# Tuning a nanobody against glycine cleavage system H protein 1

The starting design is a nanobody that sits on *Pseudomonas aeruginosa* glycine cleavage system H protein 1 using all three CDR loops and some framework. The structures are predictions, and each binding outcome is computed from them rather than measured.

Target sequence: MSKLRFTTDHEWLRQDDDGLLTVGITAYAQDALGDVVFVQLPELGEHAAGSEVAVLESVKAASNILMPLDGEVVAINDALPDAPELVNQDPLGEAWFFRFRPADAGAWEKLLDQAAYDRLLNANADA

Starting nanobody: QVQLVESGGGLVQPGRSLRLSCAASGYTISLRAMAWYRQAPGKQRELVASIASSGGTYYADSVKGRFTISRDNGKNTVYLQMNSLKPEDTAVYYCNVLLSAYWGQGTQVTVSS

Here is the predicted structure of the unmutated complex.
């Protein structure tokens, strides 16, 4: 069973070994952006929830990715700046953005599970 | 609680102008790209314009040169100036924080003679 949770900013989080969380953007988000041409990843170290930690640029938009929870970024996906199209091709797999150690392990339980995220997507489509 | 409220829609004749506003509360828009989408009856929602936090803009080809997106971060508000309106611009217009689930309720624009 996948241990994915989601944010209302269309990020997915995966709970990995050693309490680390891996972060990327959902299939919905990459489709909304279109062809991704540039990715800037965070610096390692402490980041507050809601701070700007990445930049995505596509042919039709540029936006920041916000830190989903308070924590310490411990790894980034060095392949993404060289191959930003991976964000479109494999958003939930090879195009992970960074891994971080959350300051509060309990914050994971407050994220959206898959069913809640799917309901969020359906509500957006009806709007 | 995050809320986006669109206003400024209405019924206008072709060739006229409207200015839409989207006031945000519970969310600071200065850090995110903001977008206007529209949805005509029986059609899928389409991106009309976006504005990055840095100020860069994008427009759909169908509105390029006629519509202008802008933002006033001090008022936490994004605007869509719509000039030279055509019947095909008839739609419900929605404001969105781009790459987020936050959408407004929409404002109707009807362009008819």

Numbering is sequential along each chain, not an antibody scheme. In CDR1, Arg32 forms a salt bridge with target Asp9. In CDR2, Tyr58 rests against target Lys60. In CDR3, Leu99 meets target Ala29 and Leu33, while Ala101 and Tyr102 hydrogen-bond to target Thr8.

Every swap is made in the nanobody and judged against the working design, the best so far.

## Variant 1

With arginine 32 to glutamate and tyrosine 58 to arginine, the variant is predicted to bind less strongly. No reliable pose emerges. Like charges may be responsible: glutamate would face target Asp9, and arginine target Lys60.

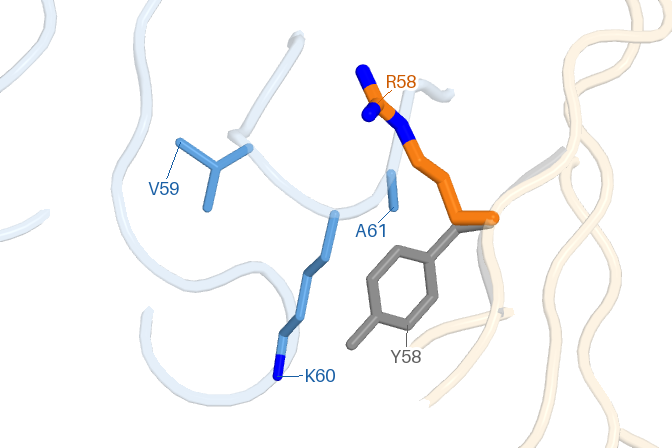
Tyrosine 58 to arginine, overlaid on the earlier pose near target Val59, Lys60 and Ala61, with the old side chain gray, the new orange and the target blue. Throughout, dashed lines are the polar contacts of just the one model drawn; a bond that most other predictions lack is treated as absent in the text.

## Variant 2

According to the model, leucine 31 to phenylalanine, alanine 33 to glycine and tyrosine 58 to asparagine decrease binding. The pose is uncertain. Glycine and asparagine offer less surface to target Ser63 and Lys60, respectively, which may loosen the fit.

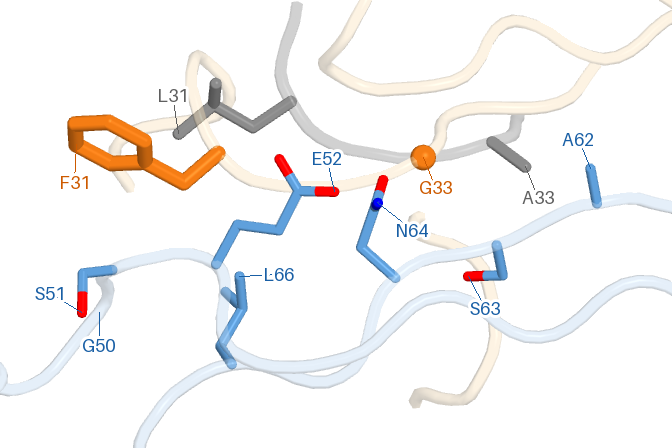
Leucine 31 to phenylalanine and alanine 33 to glycine, near target Ala62, Ser63 and Asn64.

## Variant 3

With alanine 52 to proline, serine 53 to phenylalanine and leucine 98 to phenylalanine, the nanobody is expected to bind less avidly. The original residues lie along target Ala61 to Asn64. Without a dependable pose, no single swap can be blamed.

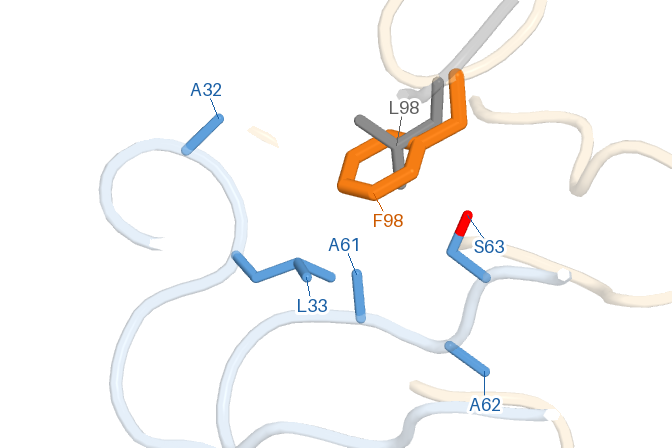
Leucine 98 to phenylalanine, near target Leu33, Ala61 and Ser63.

## Variant 4

The variant with alanine 101 to valine and tyrosine 102 to phenylalanine is predicted to bind more strongly, and becomes the working design. Val101 keeps the backbone pairing with target Thr8 and the packing against Thr8 and Leu120, adding a backbone hydrogen bond to target Asn124. Phe102 trades a hydrogen bond to Thr8 for packing. Better nonpolar contact plausibly outweighs binder Ser100 losing its packing against target Asp9.

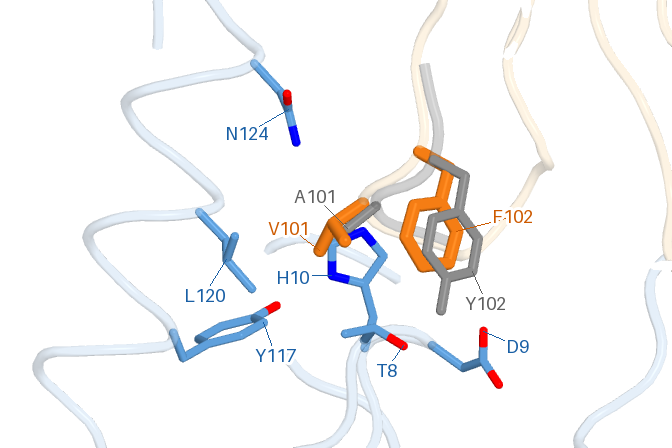
Alanine 101 to valine and tyrosine 102 to phenylalanine, near target Thr8, Leu120 and Asn124.

## Variant 5

In the model, tyrosine 27 to phenylalanine and arginine 32 to lysine sharply decrease binding. The pose becomes unreliable. Tyr27 only grazed target Asp9, so suspicion falls on Lys32, which keeps the charge but lacks arginine's forked hydrogen-bonding tip.

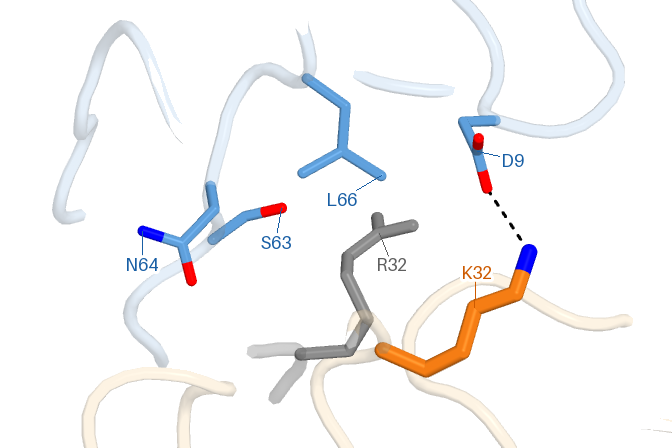
Arginine 32 to lysine, near target Asp9, Asn64 and Leu66.

## Variant 6

With arginine 32 to lysine, tyrosine 58 to glutamate and phenylalanine 102 to asparagine, the nanobody is expected to bind far less avidly. No clear pose forms. Besides altering the salt bridge, these swaps remove the rings lying against target Lys60 and Thr8, and any of them could matter.

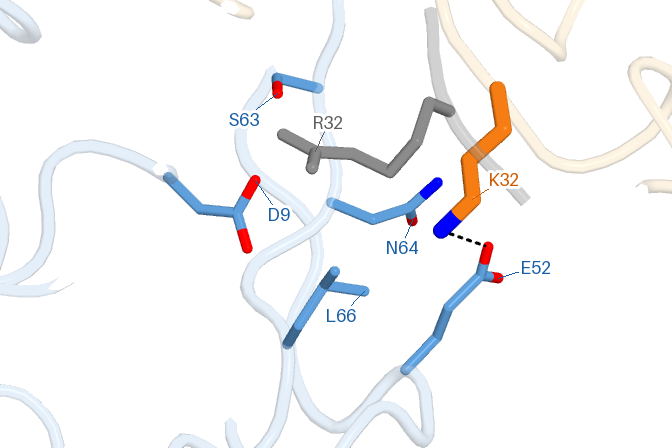
Arginine 32 to lysine, near target Asp9, Glu52 and Leu66.

## Variant 7

The variant with leucine 31 to phenylalanine, serine 53 to arginine and leucine 99 to glutamine is predicted to bind much less strongly. Its placement is uncertain. Ser53 had been hydrogen-bonding to target Asn64, and polar glutamine may suit target Ala29 and Leu33 poorly.

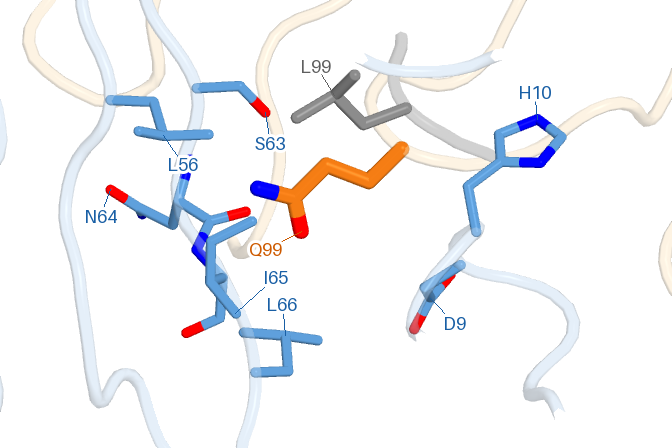
Leucine 99 to glutamine, overlaid on the earlier pose near target His10, Ser63 and Ile65.

## Variant 8

According to the model, leucine 98 to phenylalanine alone increases binding, so it joins the working design. Leucine only brushed target Ala61 and Ser63. The larger ring presses against both and reaches target Leu33, apparently filling spare room, although binder Leu99 gives up its packing against Ser63. This suggests that the CDR2 swaps caused variant 3's decline.

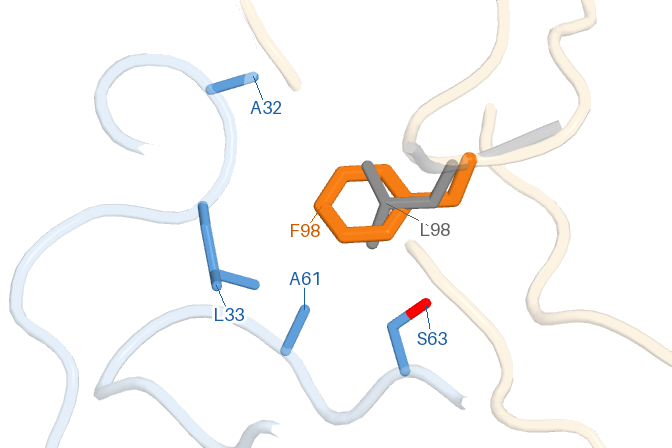
Leucine 98 to phenylalanine, near target Ala32, Leu33, Ala61 and Ser63.

## Variant 9

With valine 101 to serine, the nanobody is expected to bind far less avidly. The model cannot place it securely. Serine could make the same backbone hydrogen bonds, so the likely loss is nonpolar packing against target Thr8 and Leu120.

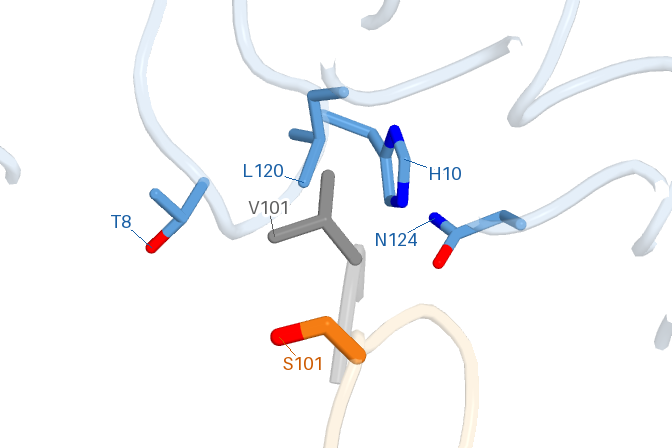
Valine 101 to serine, near target Thr8, Leu120 and Asn124.

## Variant 10

The variant with threonine 28 to asparagine, valine 101 to alanine and phenylalanine 102 to tyrosine is predicted to bind much less strongly. Position 28 makes no lasting contact either way. Ala101 loses the bond to target Asn124, and Tyr102 only skims target Thr8 and Asp9. Undoing variant 4 is the likely cause.

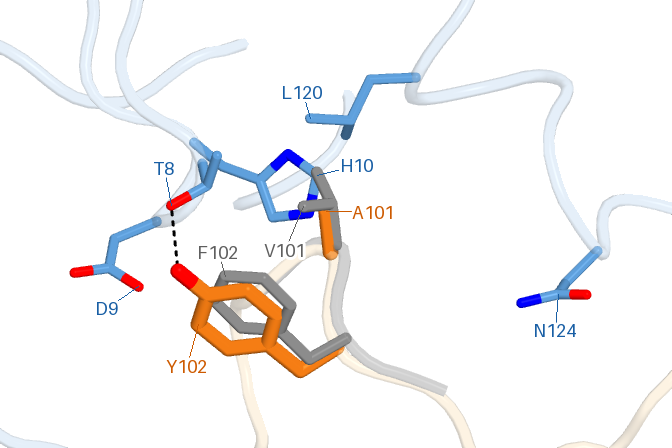
Valine 101 to alanine and phenylalanine 102 to tyrosine, near target Thr8, Asp9 and Asn124.

## Variant 11

In the model, phenylalanine 102 to methionine greatly decreases binding. Methionine leaves target Thr8 and just grazes Asp9, and binder Leu99 regaining target Ser63 does not compensate. A flexible nonpolar chain seems a poor substitute for the flat ring.

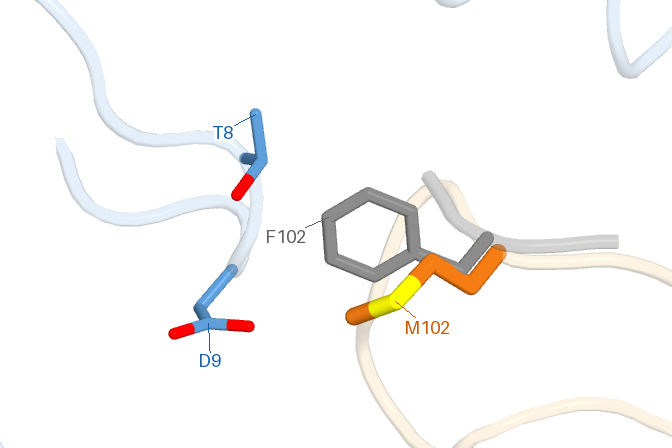
Phenylalanine 102 to methionine, near target Thr8 and Asp9.

## Variant 12

With tyrosine 58 to lysine and phenylalanine 98 to leucine, the nanobody is expected to bind far less avidly. Lys58 hydrogen-bonds to the backbone of target Ser58 and lies against target Lys60 and Ala61, losing Val59. Leu98 forfeits the packing gained in variant 8, which probably explains part of the drop; lysine beside lysine may add to it.

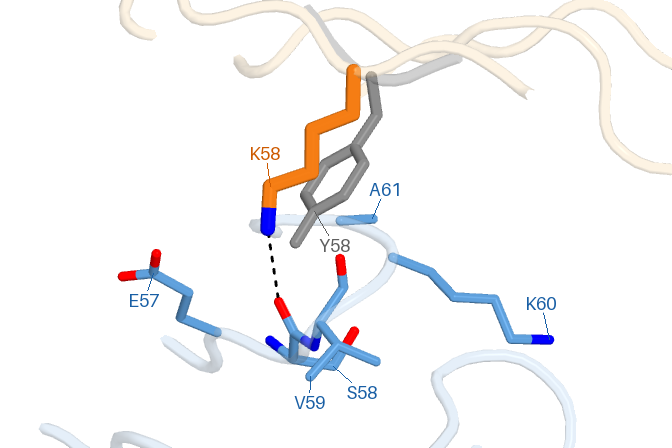
Tyrosine 58 to lysine, near target Ser58, Val59, Lys60 and Ala61.

## Variant 13

The variant with alanine 33 to methionine and phenylalanine 98 to isoleucine is predicted to bind much less strongly. No trustworthy pose results. Methionine may crowd target Ala62, while isoleucine may fall short of target Leu33.

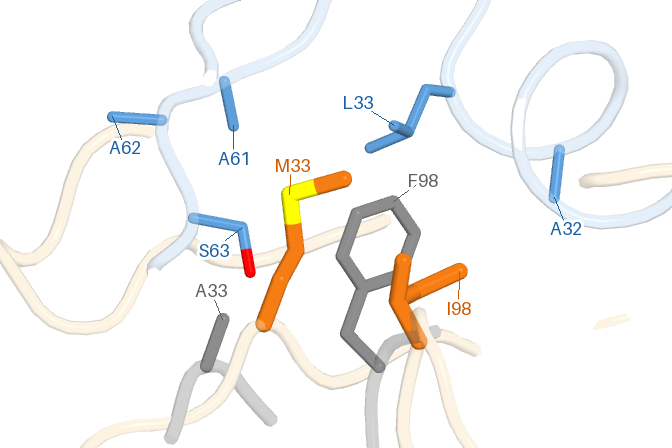
Phenylalanine 98 to isoleucine and alanine 33 to methionine, near target Leu33, Ala62 and Ser63.

## Variant 14

According to the model, alanine 52 to leucine, leucine 99 to asparagine and valine 101 to histidine sharply decrease binding. The pose is unresolved. Asparagine and histidine would bring polar groups to target Leu33 and Leu120, a plausible penalty.

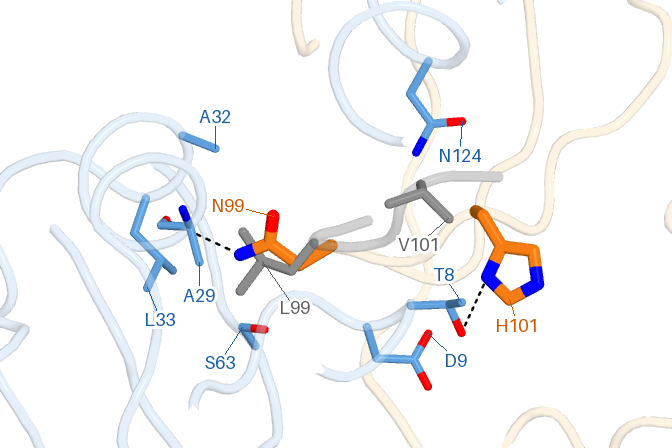
Leucine 99 to asparagine and valine 101 to histidine, near target Thr8, Ala29 and Leu33.

## Variant 15

With leucine 31 to arginine, serine 53 to asparagine and glycine 56 to serine, the nanobody is expected to bind far more avidly, and all three swaps carry forward. Arg31 restores a backbone hydrogen bond to target Asn64 seen in the starting design, and binder Arg32 gains a hydrogen bond to Asn64 too. Asn53 shifts its hydrogen bond from Asn64 to target Glu52 while packing against Asn64. Position 56 still makes no stable contact. The richer polar network may explain the gain, but no swap is isolated.

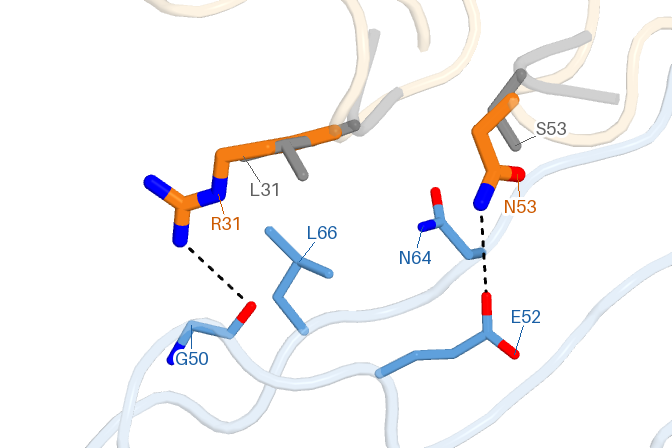
Leucine 31 to arginine and serine 53 to asparagine, near target Glu52 and Asn64.

## Variant 16

The tyrosine 58 to phenylalanine variant is predicted to bind about as strongly, and the working design keeps tyrosine. The ring stays against target Lys60 and Ala61, exchanging Val59 for Glu57 and Ala62. The hydroxyl appears dispensable.

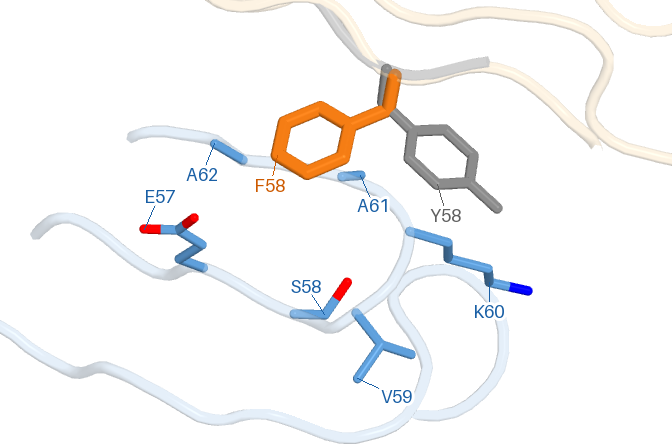
Tyrosine 58 to phenylalanine, near target Glu57, Lys60, Ala61 and Ala62.

## Variant 17

In the model, alanine 33 to tyrosine, serine 50 to isoleucine and asparagine 53 to tyrosine greatly decrease binding. No convincing pose remains. These larger side chains may crowd target Lys60 to Asn64 and disrupt the hydrogen bond to target Glu52.

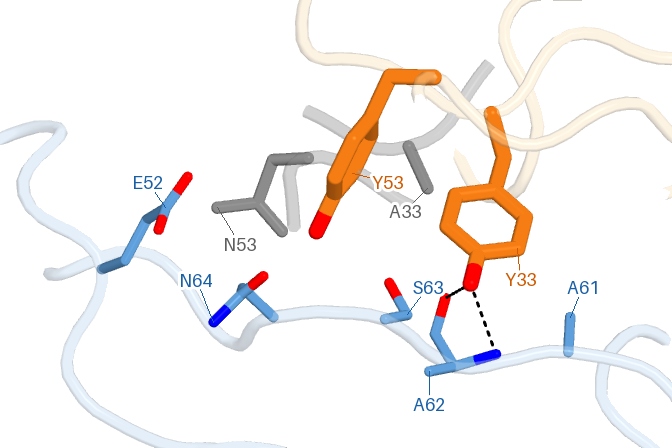
Alanine 33 to tyrosine and asparagine 53 to tyrosine, near target Glu52, Ser63 and Asn64.

## The final design

Variant 15 is the best overall, with a confidently modelled interface and far stronger predicted binding than the start. It carries the new residues Arg31, Asn53, Ser56, Phe98, Val101 and Phe102.

Final nanobody: QVQLVESGGGLVQPGRSLRLSCAASGYTISRRAMAWYRQAPGKQRELVASIANSGSTYYADSVKGRFTISRDNGKNTVYLQMNSLKPEDTAVYYCNVFLSVFWGQGTQVTVSS

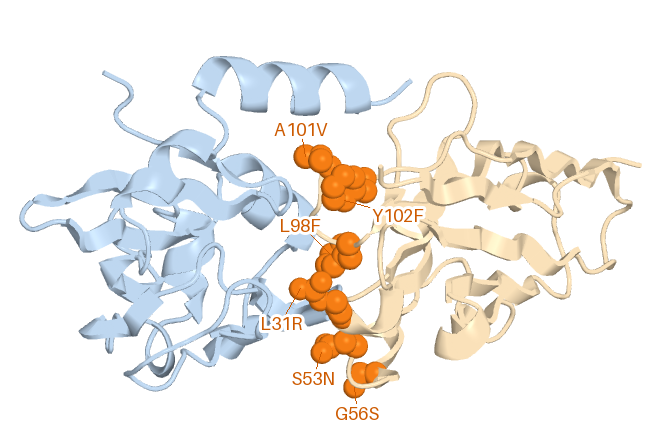
The final complex, with the target pale blue, the nanobody pale orange and the changed side chains as orange spheres.

## What this target wants

The predictions favor a nonpolar CDR3: Phe98 and Leu99 against the target patch around Leu33 and Ser63, Val101 against target Thr8 and Leu120, and Phe102 against Thr8. Single swaps support the choices at 98, 101 and 102, arguing against serine at 101 and methionine at 102.

Around target Asp9, Glu52 and Asn64, the predictions favor polar partners: Arg32 for the salt bridge, with Arg31 and Asn53 beside it. Binder position 58 does about equally well with tyrosine or phenylalanine against target Lys60.

On the weaker evidence of combined swaps, they favor keeping arginine at binder position 32 and alanine at 33 and 52, and avoiding charge at 58, polar side chains at 99, and bulk at 50 or 53.